Student: The target is Protein AIG2 A from Brassicales: MTSSDQSPSHDVFVYGSFQEPAVVNLILECAPVMVSAQLHGYHLYRLKGRLHPCISPSDNGLINGKILTGLTDSQLESLDMIEGTEYVRKTVEVVLTDTLEKKQVETIVWANKDDPNMYGEWDFEEWKRLHMEKFIEAATKFMEWKKNPNGRSREEFEKFVQDDSSPASA

The starting design is an 80-residue minibinder: RRFSNESERSRFTVGELAALQIALQYLAEDIESILRELIRAYRSGDYSSPPASIMRELDPEEIEDMLFSVFFISRILKAS

In silico complex, binder last:
Amino acid sequence: MTSSDQSPSHDVFVYGSFQEPAVVNLILECAPVMVSAQLHGYHLYRLKGRLHPCISPSDNGLINGKILTGLTDSQLESLDMIEGTEYVRKTVEVVLTDTLEKKQVETIVWANKDDPNMYGEWDFEEWKRLHMEKFIEAATKFMEWKKNPNGRSREEFEKFVQDDSSPASA
Amino acid sequence: RRFSNESERSRFTVGELAALQIALQYLAEDIESILRELIRAYRSGDYSSPPASIMRELDPEEIEDMLFSVFFISRILKAS
């Protein structure tokens, strides 16, 4: 055992958009060491109507993903909020692809294992090609707005809410 | 499972994180349509199904912060 005596709180296996360092940096405001790993016994599903994947147990399943190392409690809490209540946190064993070392890490698993909205197989390279740049741009602009708030958006929001309450707006 | 940390100036609020969850989940969907559904759920108090079910974890101030944040994100997405 040669690791430094730092106090990392959590190592988390990610299989979706958080495999991209730019996404992690934007959302968690950190640049954790990311290590390629495989999770056996789970399948990486698409979800109907969603851009983001989920995983659920599957006897012959294999998922390629990354470990985000050394996350704080606060960072893990932020990740949980981003994933929402449809996932549950679970400890799993992954195999590091470079070393073949086995490691116990946390991940998120779809809460409803019988959900009919799970289908097919989610593809990270497809998501990067089709959706990544737009999400990064939106999140980046949202971060810039937070630093320099603009009252204009509040007025537009209030009008939008008022217009939506109209019974004849169909 | 409320977000609580002393670095709040450089991080998203609970409502803002919920809004980013919505954007990440539905970026290819019509975000404005999702926002209308969330507003209607909030007015009716019916948080039984997604996307509104996230609001069961939030107090009213957090919900309003989320709705505003989703609105702002939707405008960013339309402008680009």

How does it sit?

Tutor: Every structure and binding effect here is computed rather than measured. Binder helix 1 lies against target I82, F135 and F142, and the following loop meets target R50 and L51. Helix 2 covers target F160 and D164, while helix 4 rests on the target's aromatic F142, W145 and F157.

Student: Does E32N improve complementarity at the interface?

Tutor: No, predicted binding is unchanged. The helix 2 glutamate leans on target F160, whereas the shorter asparagine finds no lasting partner. That contact seems dispensable.

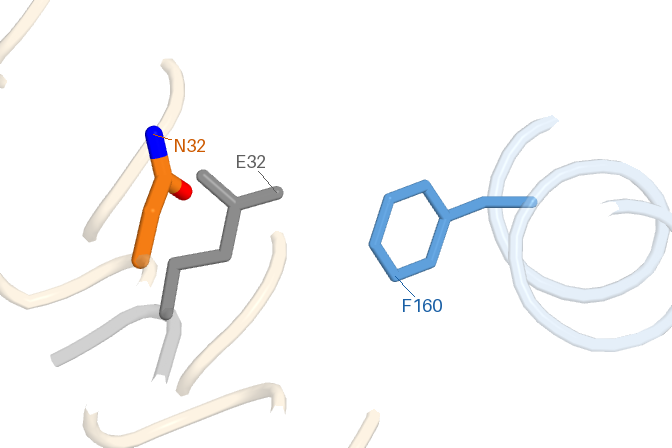
E32N near target F160, with the old side chain gray, the new one orange and target residues blue. Dashes in these pictures mark polar contacts in a single prediction; the discussion ignores those that don't recur across predictions.

Student: What's the likely effect of L27F/E29T/R36Y?

Tutor: Likely no real change. The larger loop residue F27 keeps target L51 and reaches H131 and K134. In binder helix 2, position 29 stays unengaged, while Y36 still meets target F160 and D164 but cannot form arginine's salt bridge. Gains and losses may cancel.

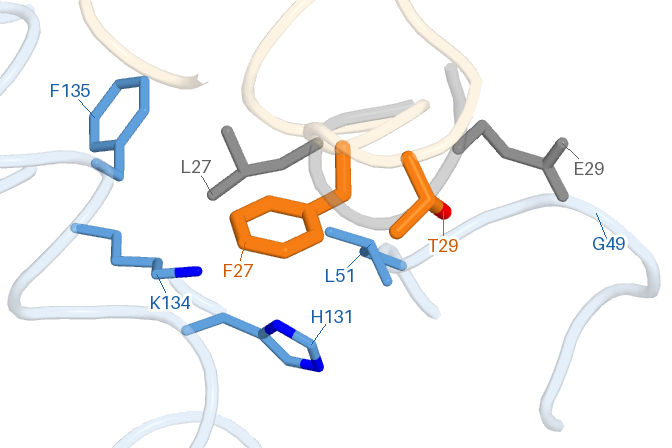
L27F/E29T with target G49, L51, H131, K134 and F135.

Student: Is R2K/Y26E/E32Y a gain-of-affinity variant?

Tutor: No, predicted affinity falls sharply. The binder's loop Y26 lies against target R50 and hydrogen-bonds to it; glutamate only grazes target G49 and L51. Binder position 2 remains unengaged, and Y32 preserves contact with target F160. Losing Y26 is the likeliest cause, though it isn't tested alone.

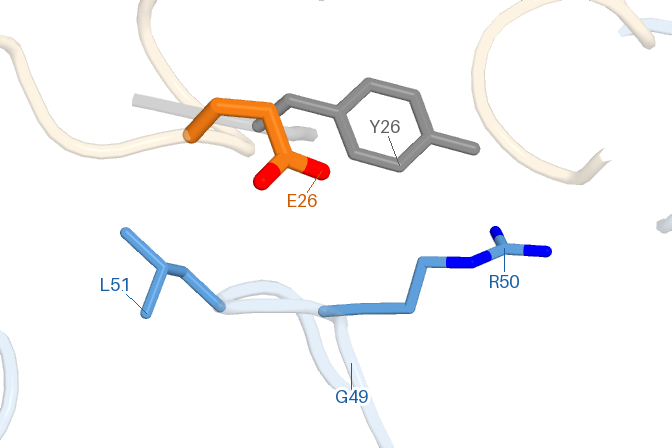
Y26E with target G49, R50 and L51.

Student: Would E6I/R11K/R43L bind more weakly than the current lead, still the starting design, or more strongly?

Tutor: More strongly, by prediction, so it becomes the current lead. In the N-terminal loop, I6 settles against target E77, which may have repelled the old glutamate, and binder F3 and N5 gain contacts with target M81 and E77. K11 stays on target E29, adding a backbone hydrogen bond. In helix 2, L43 gives up a hydrogen bond to the backbone of target V161. Better loop seating could explain the gain, but no single substitution can be credited.

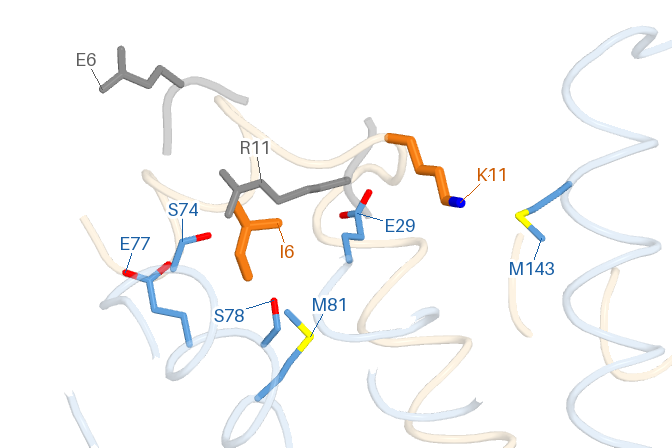
R11K/E6I with target E29, E77, M81 and M143.

Student: Does E16A/R36P/R75V improve the fit?

Tutor: No, modelled binding stays level. Salt bridges from helices 1, 2 and 4 to target K146, D164 and E156 disappear, although A16 still touches target F142. New polar contacts, including one from binder D65 to target K146, may compensate.

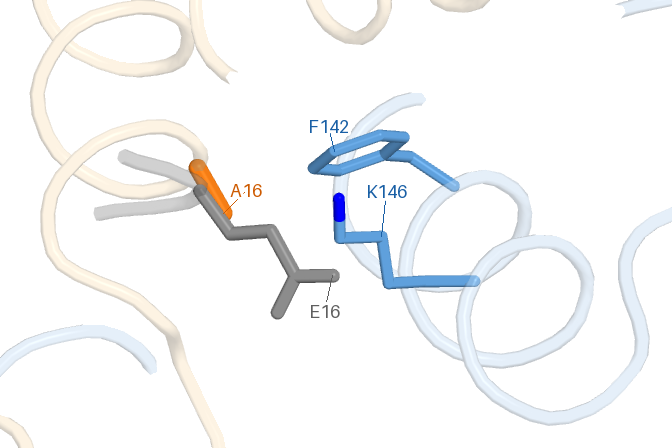
E16A with target F142 and K146.

Student: What should I expect from restoring arginine with K11R?

Tutor: Essentially no change in predicted binding. Arginine retains this loop position's backbone hydrogen bonds, adding a salt bridge to target E29 and contacts with N25 and M143. Those extras bring no evident benefit, so lysine stays.

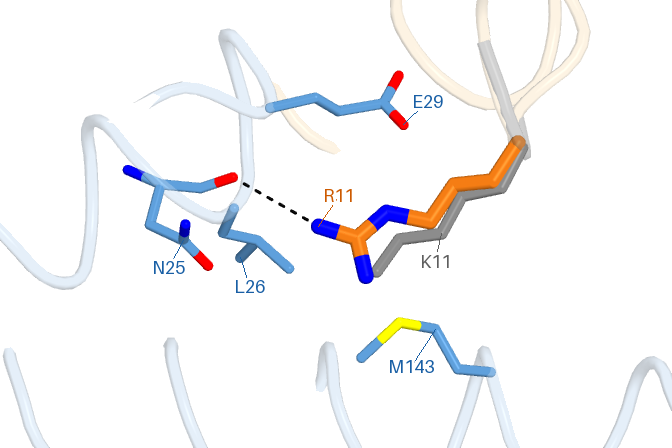
K11R with target N25, L26, E29 and M143.

Student: Is F72V a gain-of-affinity substitution?

Tutor: Yes, computed affinity improves, and it is carried forward. In helix 4, valine keeps target F142 and W145 but loses S153. Elsewhere, binder R9 gains polar contacts with target L28, E29 and S78. A smaller side chain might let the binder settle differently, though the local contacts don't explain the gain.

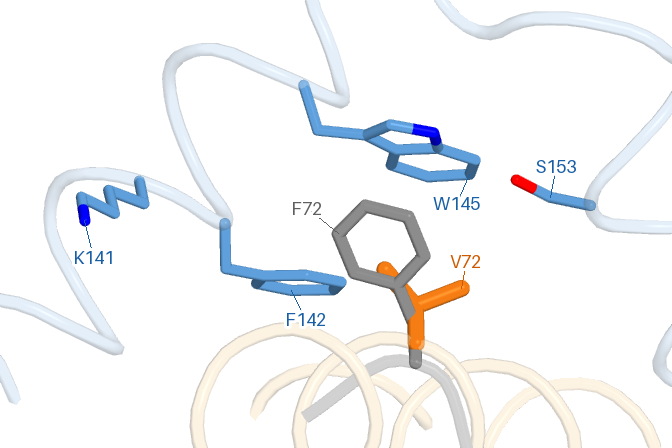
F72V with target K141, F142, W145 and S153.

Student: Would K11R/L24H/S53L bind more weakly or more strongly than the current lead?

Tutor: It is predicted to be stronger, and takes over as the current lead. In helix 1, L24 touches target F18 and F135; histidine keeps F135, meets I82 and hydrogen-bonds to S17. Its polar ring plausibly suits a greasy site containing a hydroxyl. In helix 3, L53 reaches target E86, where serine had no stable contact. R11 again extends its contacts, but was neutral alone in the earlier background, which points toward the other substitutions.

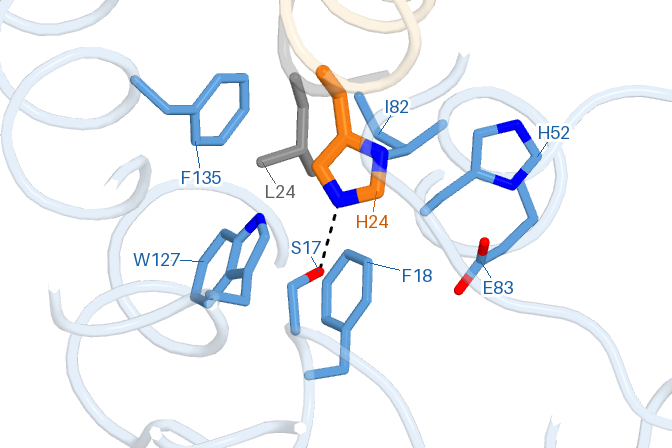
L24H with target S17, F18, I82 and F135.

Student: Does L53Q improve complementarity?

Tutor: No, expected binding is about the same. This helix 3 position exchanges packing against target E86 for a hydrogen bond to T85, apparently an even trade. Leucine stays.

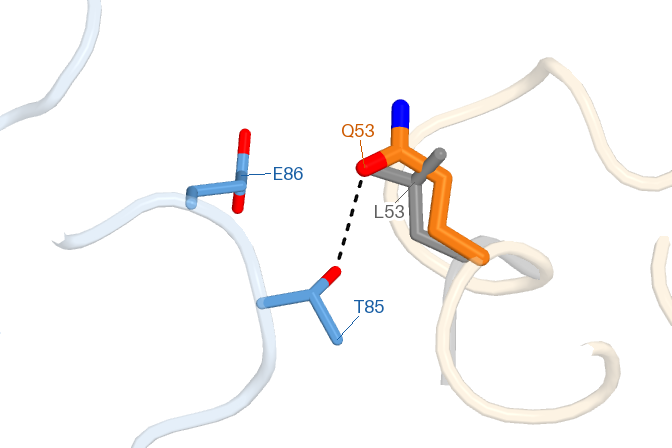
L53Q with target T85 and E86.

Student: What's the likely effect of Y26L/P50I/F68N?

Tutor: A predicted loss in binding. On helix 4, F68 nestles among target W145, S153, R154 and F157; the small, polar asparagine engages only R152. Binder L26 merely brushes target R50, where tyrosine packed, and I50 loses proline's marginal contacts. Removing either aromatic ring could be responsible.

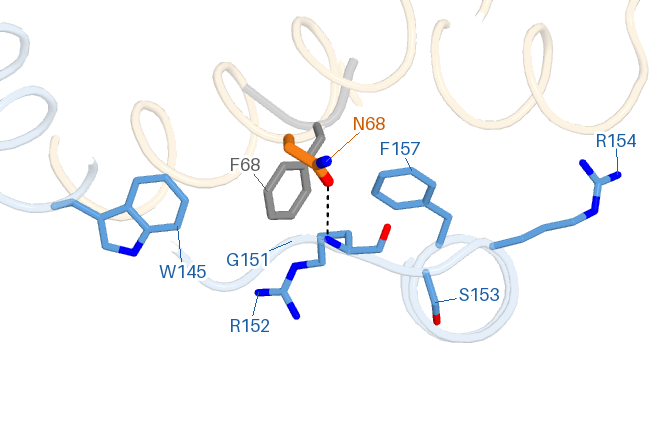
F68N with target W145, R152, S153, R154 and F157.

Student: Does Y26E/L67T/R75N raise affinity?

Tutor: No, predicted affinity drops steeply. In the current lead, Y26 meets target R50, while helix 4 places L67 against target F157 and pairs R75 with target E156. The variant has no reliable modelled placement, so its new contacts are unknown. Y26E appearing in another large loss casts suspicion on it, without clearing its companions.

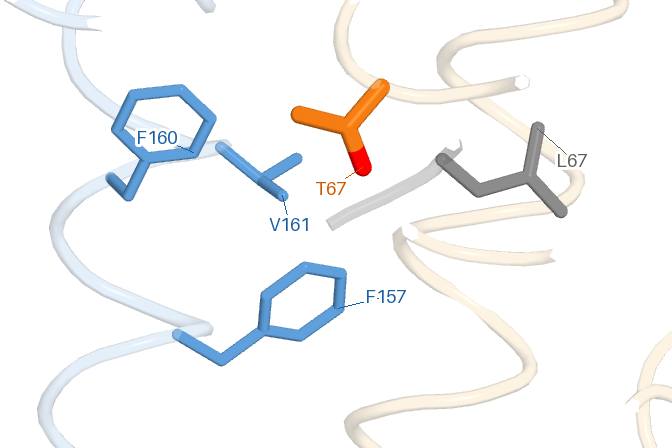
L67T with target F157, F160 and V161.

Student: Would L17M/E57H/S80L be weaker or stronger?

Tutor: Probably neither; the predictions are roughly equal. In helix 1, M17 keeps target M81 and I82 but loses S78. Binder position 57 skims target T85 either way. Terminal L80 rests on target K134, E137, A138 and K141, far more contact than serine makes, yet the variant gains nothing overall.

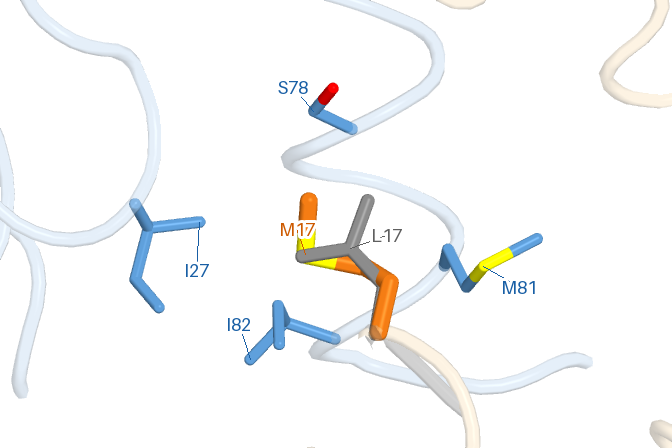
L17M with target I27, S78, M81 and I82.

Student: Does E16Y make the interface more complementary?

Tutor: No, computed binding worsens. Tyrosine in helix 1 still touches target F142 and K146 but loses the salt bridge, and binder R11 loses hydrogen bonds to target N25 and L26. Charge may not be the whole explanation, since the variant containing E16A held level. The bulky ring may also disturb the neighbouring loop.

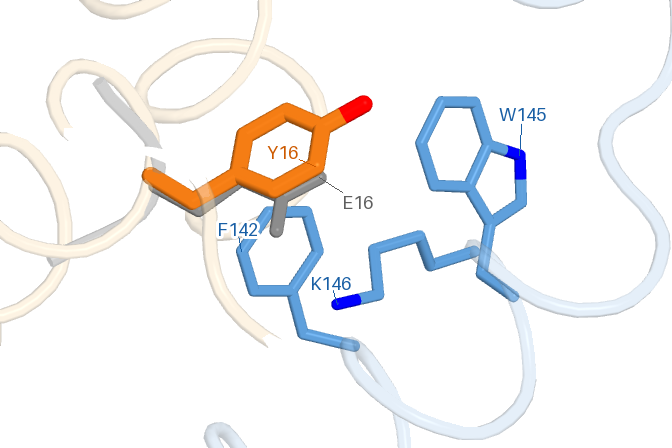
E16Y with target F142, W145 and K146.

Student: What is S4R/L27P/S69D likely to do?

Tutor: Little to predicted binding. Loop residue R4 keeps the hydrogen bond to target E77, which uses the binder's backbone. P27 still meets target L51, and helix 4's D69 still meets target F142. Preserving those contacts may explain the tolerance.

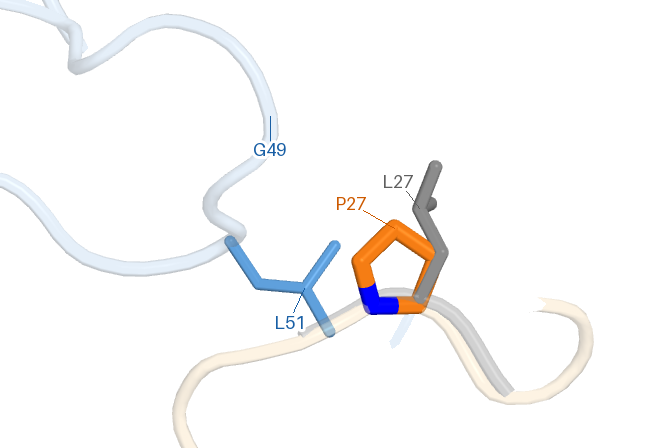
L27P with target G49 and L51.

Student: Is F3H/F68M/V72M a gain-of-affinity variant?

Tutor: No, modelled affinity is unchanged. Loop residue H3 keeps target M81 but loses E77 and D80. In helix 4, M68 retains phenylalanine's partners, and M72 adds target S153 to F142 and W145. Flexible, hydrophobic methionine seems able to stand in at both positions.

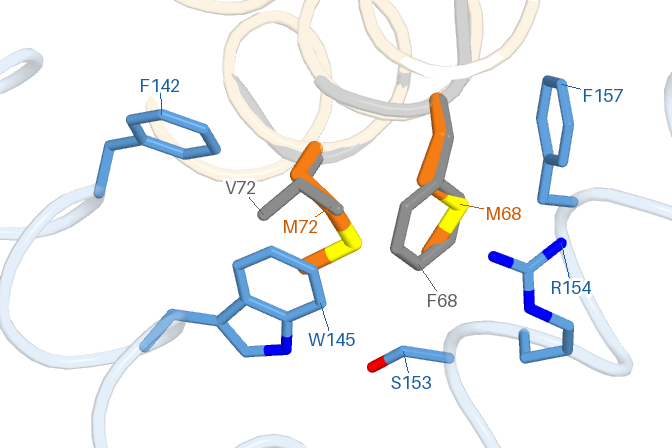
F68M/V72M with target F142, W145, S153, R154 and F157.

Student: Which design ranks best overall?

Tutor: The one carrying E6I/L24H/R43L/S53L/F72V, with position 11 back at arginine. It is predicted to bind far better than the start, with a confidently modelled interface.

Its sequence is: RRFSNISERSRFTVGELAALQIAHQYLAEDIESILRELIRAYLSGDYSSPPALIMRELDPEEIEDMLFSVFVISRILKAS

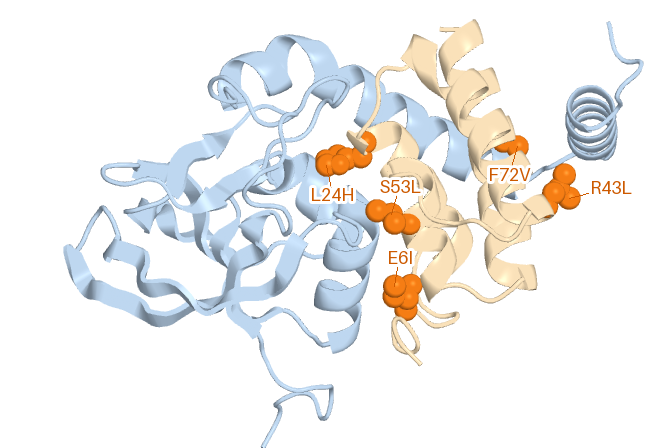
The final complex, with the target pale blue, the binder pale orange and side chains that differ from the start as orange spheres.

Student: So what does this target want from a binder?

Tutor: The predictions favor hydrophobic coverage of target F142, W145, F157 and F160, supplied by binder F12, L35, I39 and helix 4. Position 68 suits a sizeable nonpolar residue, phenylalanine or methionine. At 72, valine beats phenylalanine, the only gain isolated to one substitution.

They also favor keeping binder Y26 against target R50. From combined substitutions, they suggest isoleucine at 6 beside target E77 and M81, histidine at 24 beside target S17 and F135, and leucine or glutamine at 53.

They argue against tyrosine at 16 and, with less certain attribution, glutamate or leucine at 26 and asparagine at 68. Binder positions 27, 32 and 36 appear tolerant, and extra contacts alone do not guarantee better predicted binding.